# Side-chain edits at a nanobody–phytocyanin interface

The target is a phytocyanin domain-containing protein from Pentapetalae.

Target sequence: MLHQGSRFSSLMMLYAIVSLPSLMLKSEGLEHIVGDSSGWELLTNYTNWTQGREFHVGDVLVFNYNSDQHNVMQVNSTAYKDCGRDNYISLFTKGNDSVIISEAGEHWFICGVDDHCENGQKLSINVAP

Starting nanobody, numbered sequentially: QVQLQESGGGLVQAGGSLRLSCTASGRTFDIRVMGWFRQAPGKDREFVAAIRKSGRSIDNAGSVKGRFTISRDNAKNTVYLQMNSLKPEDTAVYYCAAVVRIGTSSLLPTNYWGQGTQVTVSS

A model of the two together, with the target as the first chain:
């Protein structure tokens, strides 16, 4: 006969029942899928993609692409304009990259592969506080 | 001022093939990239494939892998999409797109779009 104290009440059973709610995502910012369903590629006009969107600190940019053919370089304004690859802030190569926007102001991204940036694979966003 | 005209769309049975063509006309001096998007009813437009002037291609992974082949004839300013093993889910309007540099500006290449050609794959 198991004689356990009855103080293991329905509260213990309640914890077992609700143990899965901790998997809920608690992200504070919006997720922006760059290029939407087309992702990060060579023929999309990303200036057009930004129209009508607001970006705020804490938001996330998601870059989806074939990592054999593209990358994501976070750069300064000069490298954005000139498609410079030698001086980058961050480099992402996984093919499904989430970039947290941690500061207000302008942020710049290019693809550093071949001539992709020169052909328009670049993104500039303006981030509100 | 570049015009893109698609052709080759139509109705085809599942498992069949189609070849889309898109010819650029107008000020086509430097067409750097050509390619294809598609948009199914009620869905967002999605990238299919692109090909650079050199002939190097950028393929969409996933749903069209191994079934679609992009090619380009620079002398004719024409891009092709060979679509094999077609499935009902390939039913969409297929749009030609091009990146063109007009003049000497290196900062802002111009993107042009065709009016689209319907591809319908019956089961």
């Amino acid at each position: 006969m198991l004689h356990q104290g009855s103080r293991f009440s329905s509260l213990m059973m309640l914890y077992a029942i609700v143990s899965l709610p901790s998997l809920m995502l608690k992200s504070e910012g919006l997720e922006h899928i760059v290029g939407d369903s087309s992702g990060w590629e060579l023929l999309t006009n990303y200036t057009n993609w930004t129209q009508g969107r607001e970006f705020h600190v804490g938001d996330v940019l998601v870059f989806n692409y074939n990592s054999d053919q593209h990358n994501v370089m976070q750069v300064n304004s000069t490298a954005y304009k000139d498609c410079g690859r030698d001086n980058y802030i961050s480099l992402f190569t996984k093919g499904n990259d989430s970039v947290i926007i941690s500061e207000a102001g302008e942020h710049w991204f290019i693809c550093g592969v071949d001539d992709h940036c020169e052909n328009g694979q670049k993104l500039s966003i303006n981030v509100a506080p | 001022q570049v015009q893109l005209q698609e052709s080759g769309g139509g109705l085809v049975q599942a498992g069949g093939s189609l070849r889309l063509s898109c010819t650029a006309s107008g000020r086509t001096f430097d067409i750097r990239v050509m390619g294809w998007f598609r948009q199914a009813p009620g869905k967002d437009r999605e990238f299919v494939a692109a090909i650079r002037k050199s002939g190097r291609s950028i393929d969409n992974a996933g749903s069209v892998k191994g079934r679609f082949t992009i090619s380009r004839d620079n002398a004719k300013n024409t891009v092709y999409l060979q679509m094999n093993s077609l499935k009902p889910e390939d039913t969409a309007v297929y749009y030609c797109a091009a990146v063109v540099r007009i003049g000497t500006s290196s900062l802002l290449p111009t993107n042009y779009w065709g009016q689209g050609t319907q591809v319908t794959v019956s089961s």

All structures and outcomes here are model predictions, and none has been checked by experiment.

## The target's Gln69 region and Leu43 loop

The first candidate changes the binder's isoleucine 58 to valine, in CDR2, and is predicted to perform better than the starting design. Ile58 packs against the target's Gln69, whereas Val58 also meets target Leu42 and His70. The smaller branched side chain may let these surfaces settle closer together. This design becomes the incumbent, the best so far and the basis for further edits.

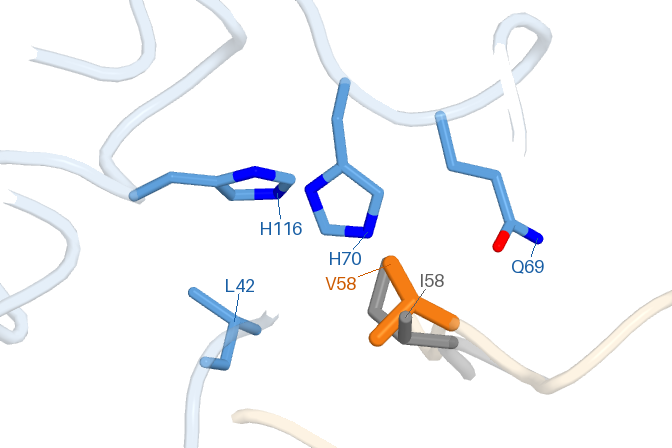
Isoleucine 58 to valine near target Leu42, Gln69, His70 and His116, with the old side chain gray, the new one orange and target residues blue. Here and below, any dashes link polar atoms that lie close in one sampled model; only those that persist from model to model count as bonds in the text.

Changing arginine 32 to threonine in CDR1, together with alanine 98 to isoleucine in CDR3, is expected to give a much looser binder. Thr32 keeps the hydrogen bond to the target's Asn119, and position 98 only grazes target Leu43 in either form. Elsewhere, binder Asp59 loses its backbone hydrogen bond to target Gln69, and binder Val58 leaves target His70. The edits cannot be judged separately, and both are discarded.

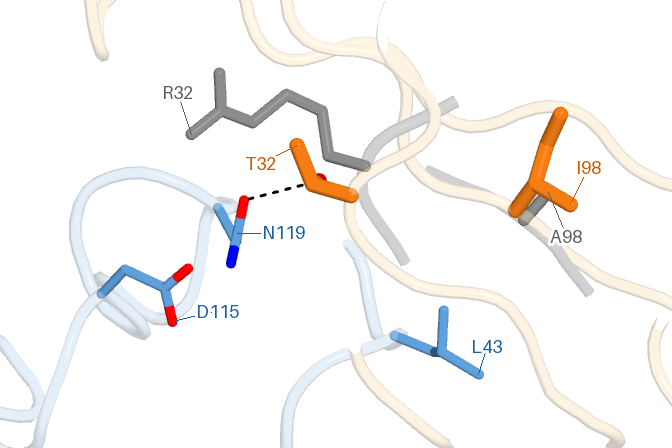
Arginine 32 to threonine and alanine 98 to isoleucine, with target Leu43, Asp115 and Asn119.

The edit of asparagine 111 to glutamine, in CDR3, makes the binder bind worse in the model. Both amides hydrogen-bond to the backbone of the target's Leu43, but the binder's framework loses packing: Phe37 against target Ser38 and Glu41, and Phe47 against target Leu43. Keeping the same bond with a longer side chain may displace the framework. Asn111 stays.

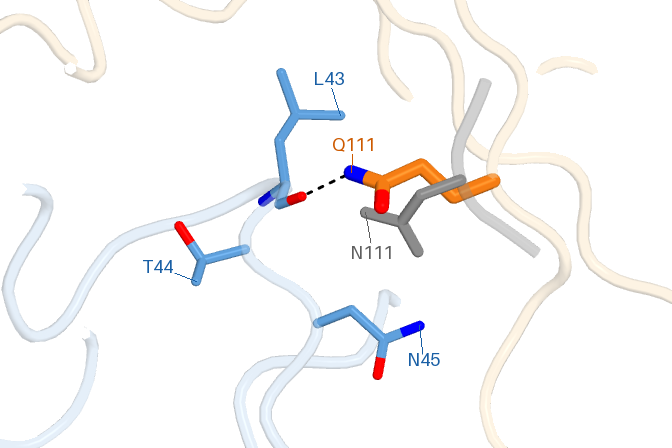
Asparagine 111 to glutamine beside target Leu43, Thr44 and Asn45.

With aspartate 59 to isoleucine, in CDR2, the candidate is predicted to perform worse than the incumbent. Asp59 makes a backbone hydrogen bond to the target's Gln69, which Ile59 hardly reaches, and the same framework packing is lost again. Isoleucine has the same backbone groups, so the side chain presumably influences where this segment lies. The edit is dropped.

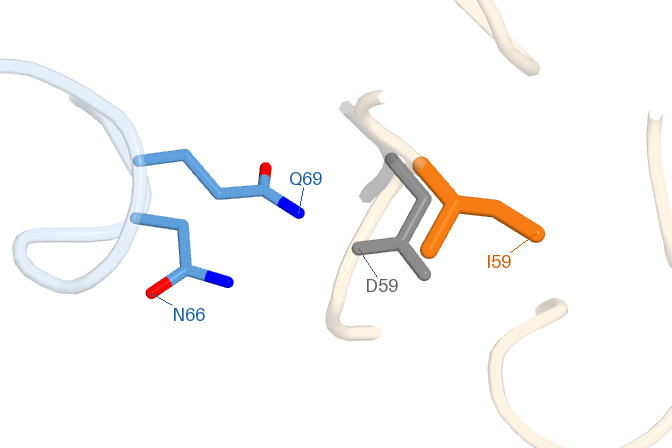
Aspartate 59 to isoleucine, with target Asn66 and Gln69.

Methionine 34 to phenylalanine in CDR1, paired with leucine 107 to lysine in CDR3, likely loosens binding, by prediction. Position 34 only brushes the target's Leu43 before and after, and neither residue at 107 holds a steady contact here. Binder Phe47 loses its packing on target Leu43, but the contacts do not reveal which edit is responsible. Neither is kept.

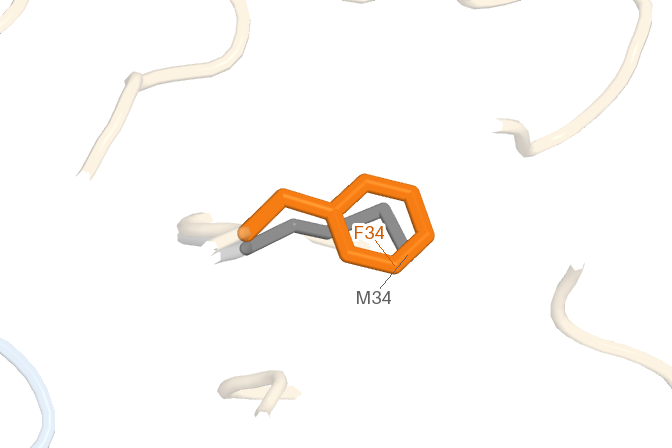
Methionine 34 to phenylalanine, with no target residue near enough to draw.

## The target's exposed backbone and acidic patch

Two CDR3 edits, valine 99 to lysine and asparagine 111 to histidine, together improve predicted binding. Val99 simply packs on the target's Leu43. Lys99 preserves that packing and adds hydrogen bonds to the backbone of target Leu42 and Asn119, as suits a long aliphatic stem ending in a donor group. His111 retains the bond to the target's Leu43 backbone, and also packs on target Asn45 and bonds to its backbone.

Binder Arg32 gains a salt bridge to target Asp115, although some framework contacts disappear. The added backbone bonds plausibly outweigh that loss, but neither edit can be credited alone. Both enter the incumbent.

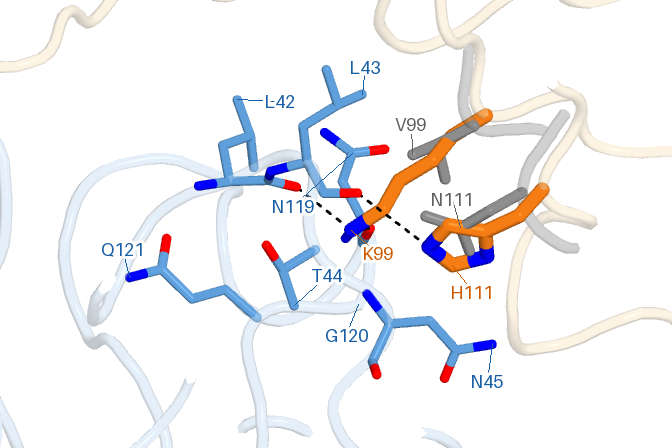
Valine 99 to lysine and asparagine 111 to histidine, with target Leu42 to Asn45 and Asn119 to Gln121.

The variant carrying arginine 52 to threonine, in CDR2, is computed to perform on par with the incumbent. Arg52 packs on the target's Leu42 and Asp114 and forms salt bridges with Asp114 and Asp115, while Thr52 makes only glancing contact. Binder Arg32 also loses its bridge to target Asp115. These charge pairs may be worth little overall, since forming them means stripping water from both partners. With no gain, Arg52 remains.

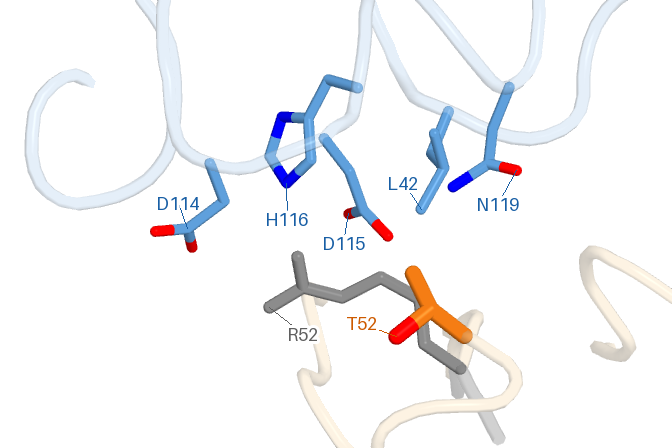
Arginine 52 to threonine near target Leu42, Asp114, Asp115, His116 and Asn119.

Aspartate 59 to phenylalanine, combined with alanine 98 to leucine, is expected to make a looser binder. Phe59 packs on the target's Gln69, replacing the backbone and side-chain hydrogen bonds of Asp59, while Leu98 stays as marginal to target Leu43 as alanine. The binder also loses the Arg56 bridge to target Asp114 and the Val58 contact with target His70. The result fits a polar preference at 59, though Leu98 may contribute. Both edits are set aside.

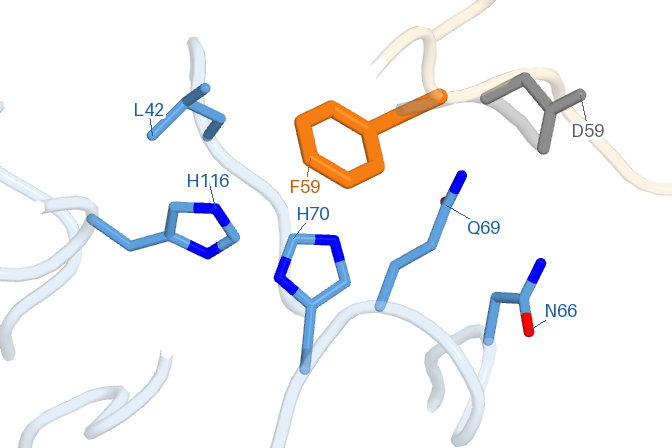
Aspartate 59 to phenylalanine, with target Leu42, Asn66, Gln69, His70 and His116.

## The target's helices and neighbouring loops

Changing proline 109 to phenylalanine, in CDR3, strengthens modelled binding. Pro109 rests on the target's Asn119, at the end of a helix, and Phe109 covers Gly120 as well. Glycine has no side chain, so it leaves backbone exposed for a flat ring to lie against, a likely source of the gain. Binder Lys99 now also packs on target Gly120 and bonds to its backbone, while binder Arg32 trades its Asp115 bridge for packing on target Asn119. Phe109 joins the incumbent.

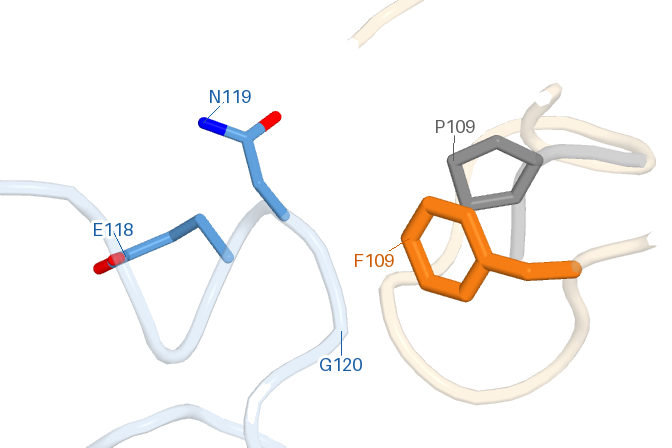
Proline 109 to phenylalanine by target Glu118, Asn119 and Gly120, with the old binder superposed on the new pose.

The candidate with leucine 107 to serine and histidine 111 to arginine is predicted to perform far worse than the incumbent. Leu107 by now packs on the target's helical Tyr80 and Lys81, whereas Ser107 only skims target Lys122. Arg111 gives up histidine's bond to the target's Leu43 backbone and its packing on Asn45. Binder Asp59 also comes close to the like-charged target Glu41. Weakening both CDR3 footholds together may explain the large decline, and the pair is rejected.

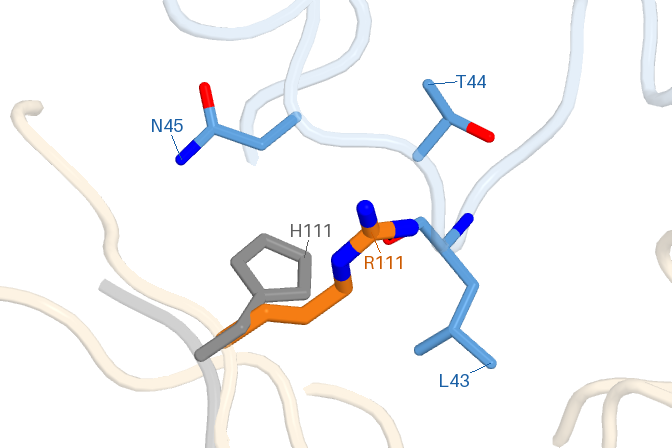
Histidine 111 to arginine, with target Leu43, Thr44 and Asn45.

Phenylalanine 109 to glutamine makes the binder looser by prediction. Gln109 still lies on the target's Gly120 but no longer packs on Asn119. Binder Arg32 loses its packing there too, and binder Ser106 loses hydrogen bonds with target Lys81 and Lys122. A flexible amide seems to cover this surface less well than an aromatic ring, so Phe109 is retained.

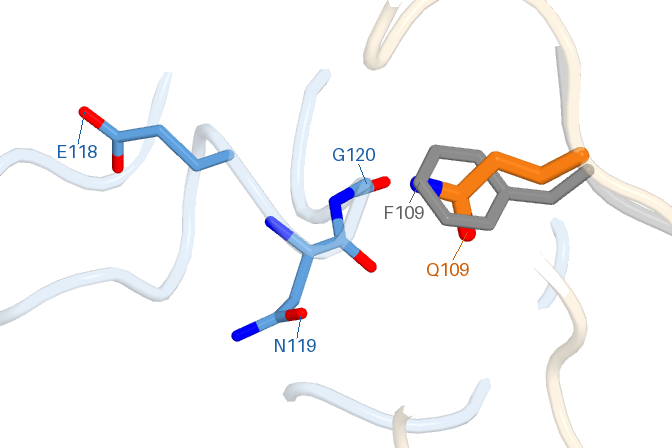
Phenylalanine 109 to glutamine beside target Glu118, Asn119 and Gly120.

Arginine 52 to serine, with leucine 107 to phenylalanine, weakens computed binding. Ser52 loses the bridges to the target's Asp114 and Asp115, while Phe107 keeps target Tyr80 and Lys81 and adds Lys122. In CDR2, binder Ser57 gains hydrogen bonds to target Asp115 and His116, but Val58 leaves target Leu42 and Gln69. Because threonine at 52 is tolerated, the lost bridges alone are an unlikely explanation. Neither edit is carried forward.

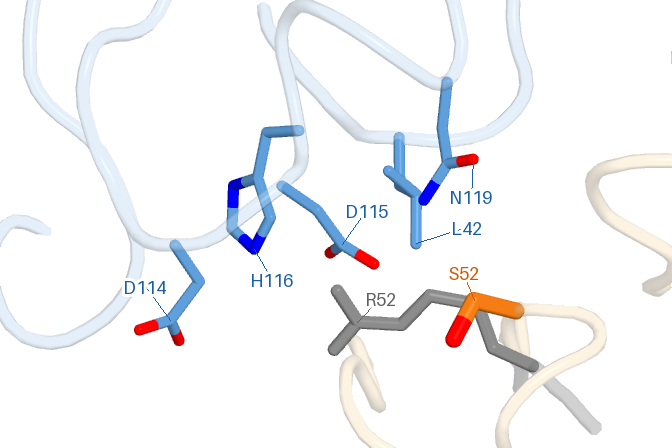
Arginine 52 to serine, with target Leu42, Asp114, Asp115, His116 and Asn119.

With leucine 107 to threonine, predicted performance matches the incumbent's. Thr107 keeps the packing on the target's Tyr80 and exchanges the Lys81 contact for a hydrogen bond to Lys122, in a strand. Its methyl and hydroxyl groups apparently make this an even trade. Leu107 stays.

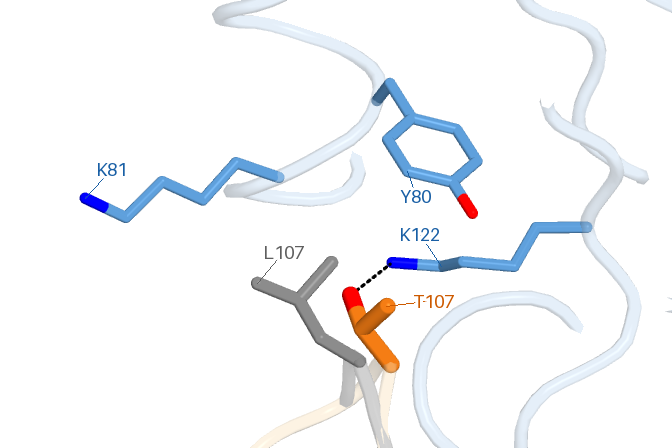
Leucine 107 to threonine near target Tyr80, Lys81 and Lys122.

Threonine 110 to tyrosine, in CDR3, is expected to give a far looser binder. Neither residue contacts the target steadily, so local contacts do not explain the result. Further away, binder Asp59 approaches target Glu41, and binder Glu46, Ala50 and Arg56 lose contacts with target Ser37, Leu43 and Asp114, respectively. The bulky ring may alter how the nanobody docks. The incumbent keeps Thr110.

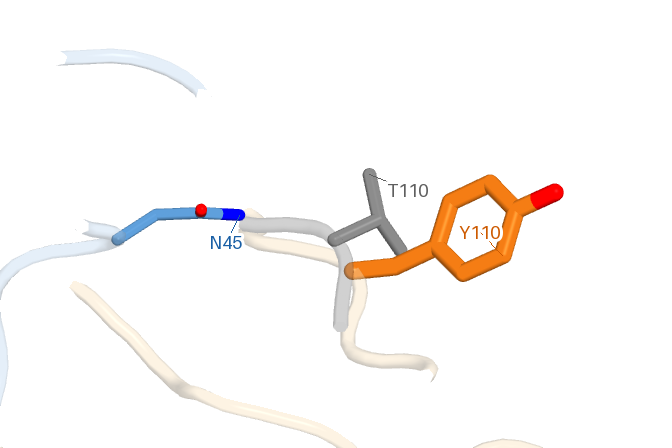
Threonine 110 to tyrosine, with target Asn45.

The edit of aspartate 59 to threonine worsens predicted binding. Thr59 scarcely touches the target's Gln69, losing aspartate's hydrogen bonds, and a new salt bridge from binder Lys65 to target Asp68 does not make up the difference. Polarity alone thus seems insufficient at 59, where aspartate's shape or charge may matter. Asp59 is kept.

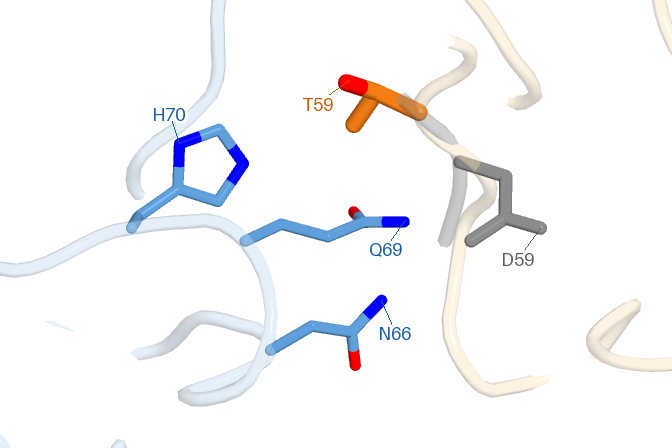
Aspartate 59 to threonine beside target Asn66, Gln69 and His70.

## What the target asks of a binder

The best design carries isoleucine 58 to valine, valine 99 to lysine, proline 109 to phenylalanine and asparagine 111 to histidine. It is predicted to bind far better than the starting nanobody, with a confidently modelled interface.

Final sequence: QVQLQESGGGLVQAGGSLRLSCTASGRTFDIRVMGWFRQAPGKDREFVAAIRKSGRSVDNAGSVKGRFTISRDNAKNTVYLQMNSLKPEDTAVYYCAAKVRIGTSSLLFTHYWGQGTQVTVSS

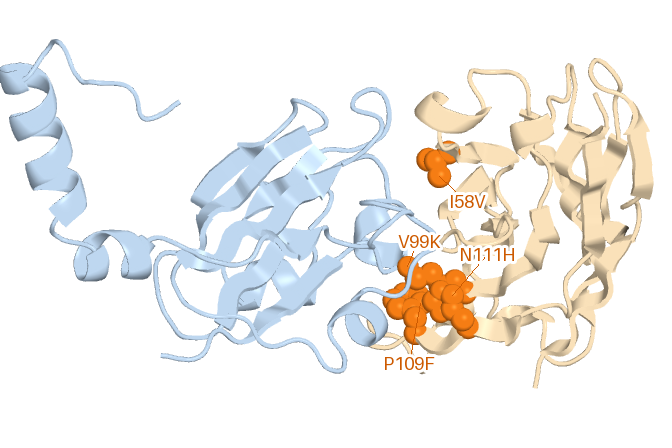
The final complex, with the target pale blue, the binder pale orange and side chains that differ from the start as orange spheres.

The predictions favor a hydrophobic seat for the target's Leu42 and Leu43, supplied by binder Val33, Phe37, Phe47 and Ala50, with hydrogen-bond donors reaching the nearby target backbone. Binder Lys99 and His111 fill the donor role, supported as a pair. The target's Asn119–Gly120 surface suits an aromatic ring at binder position 109, and its Gln69 region suits compact Val58 beside hydrogen-bonding Asp59.

There appears to be more freedom at binder position 107, where leucine or threonine can meet target Tyr80, and at 52, where threonine does as well as a salt-bridging arginine. The predictions argue against replacing the binder's Asp59, placing glutamine at 109 or 111, or introducing tyrosine at 110. Every candidate enlarging a side chain at 34, 98 or 110 also fares worse, although only the edit at 110 is isolated. Added bulk where the binder hardly meets the target therefore warrants caution.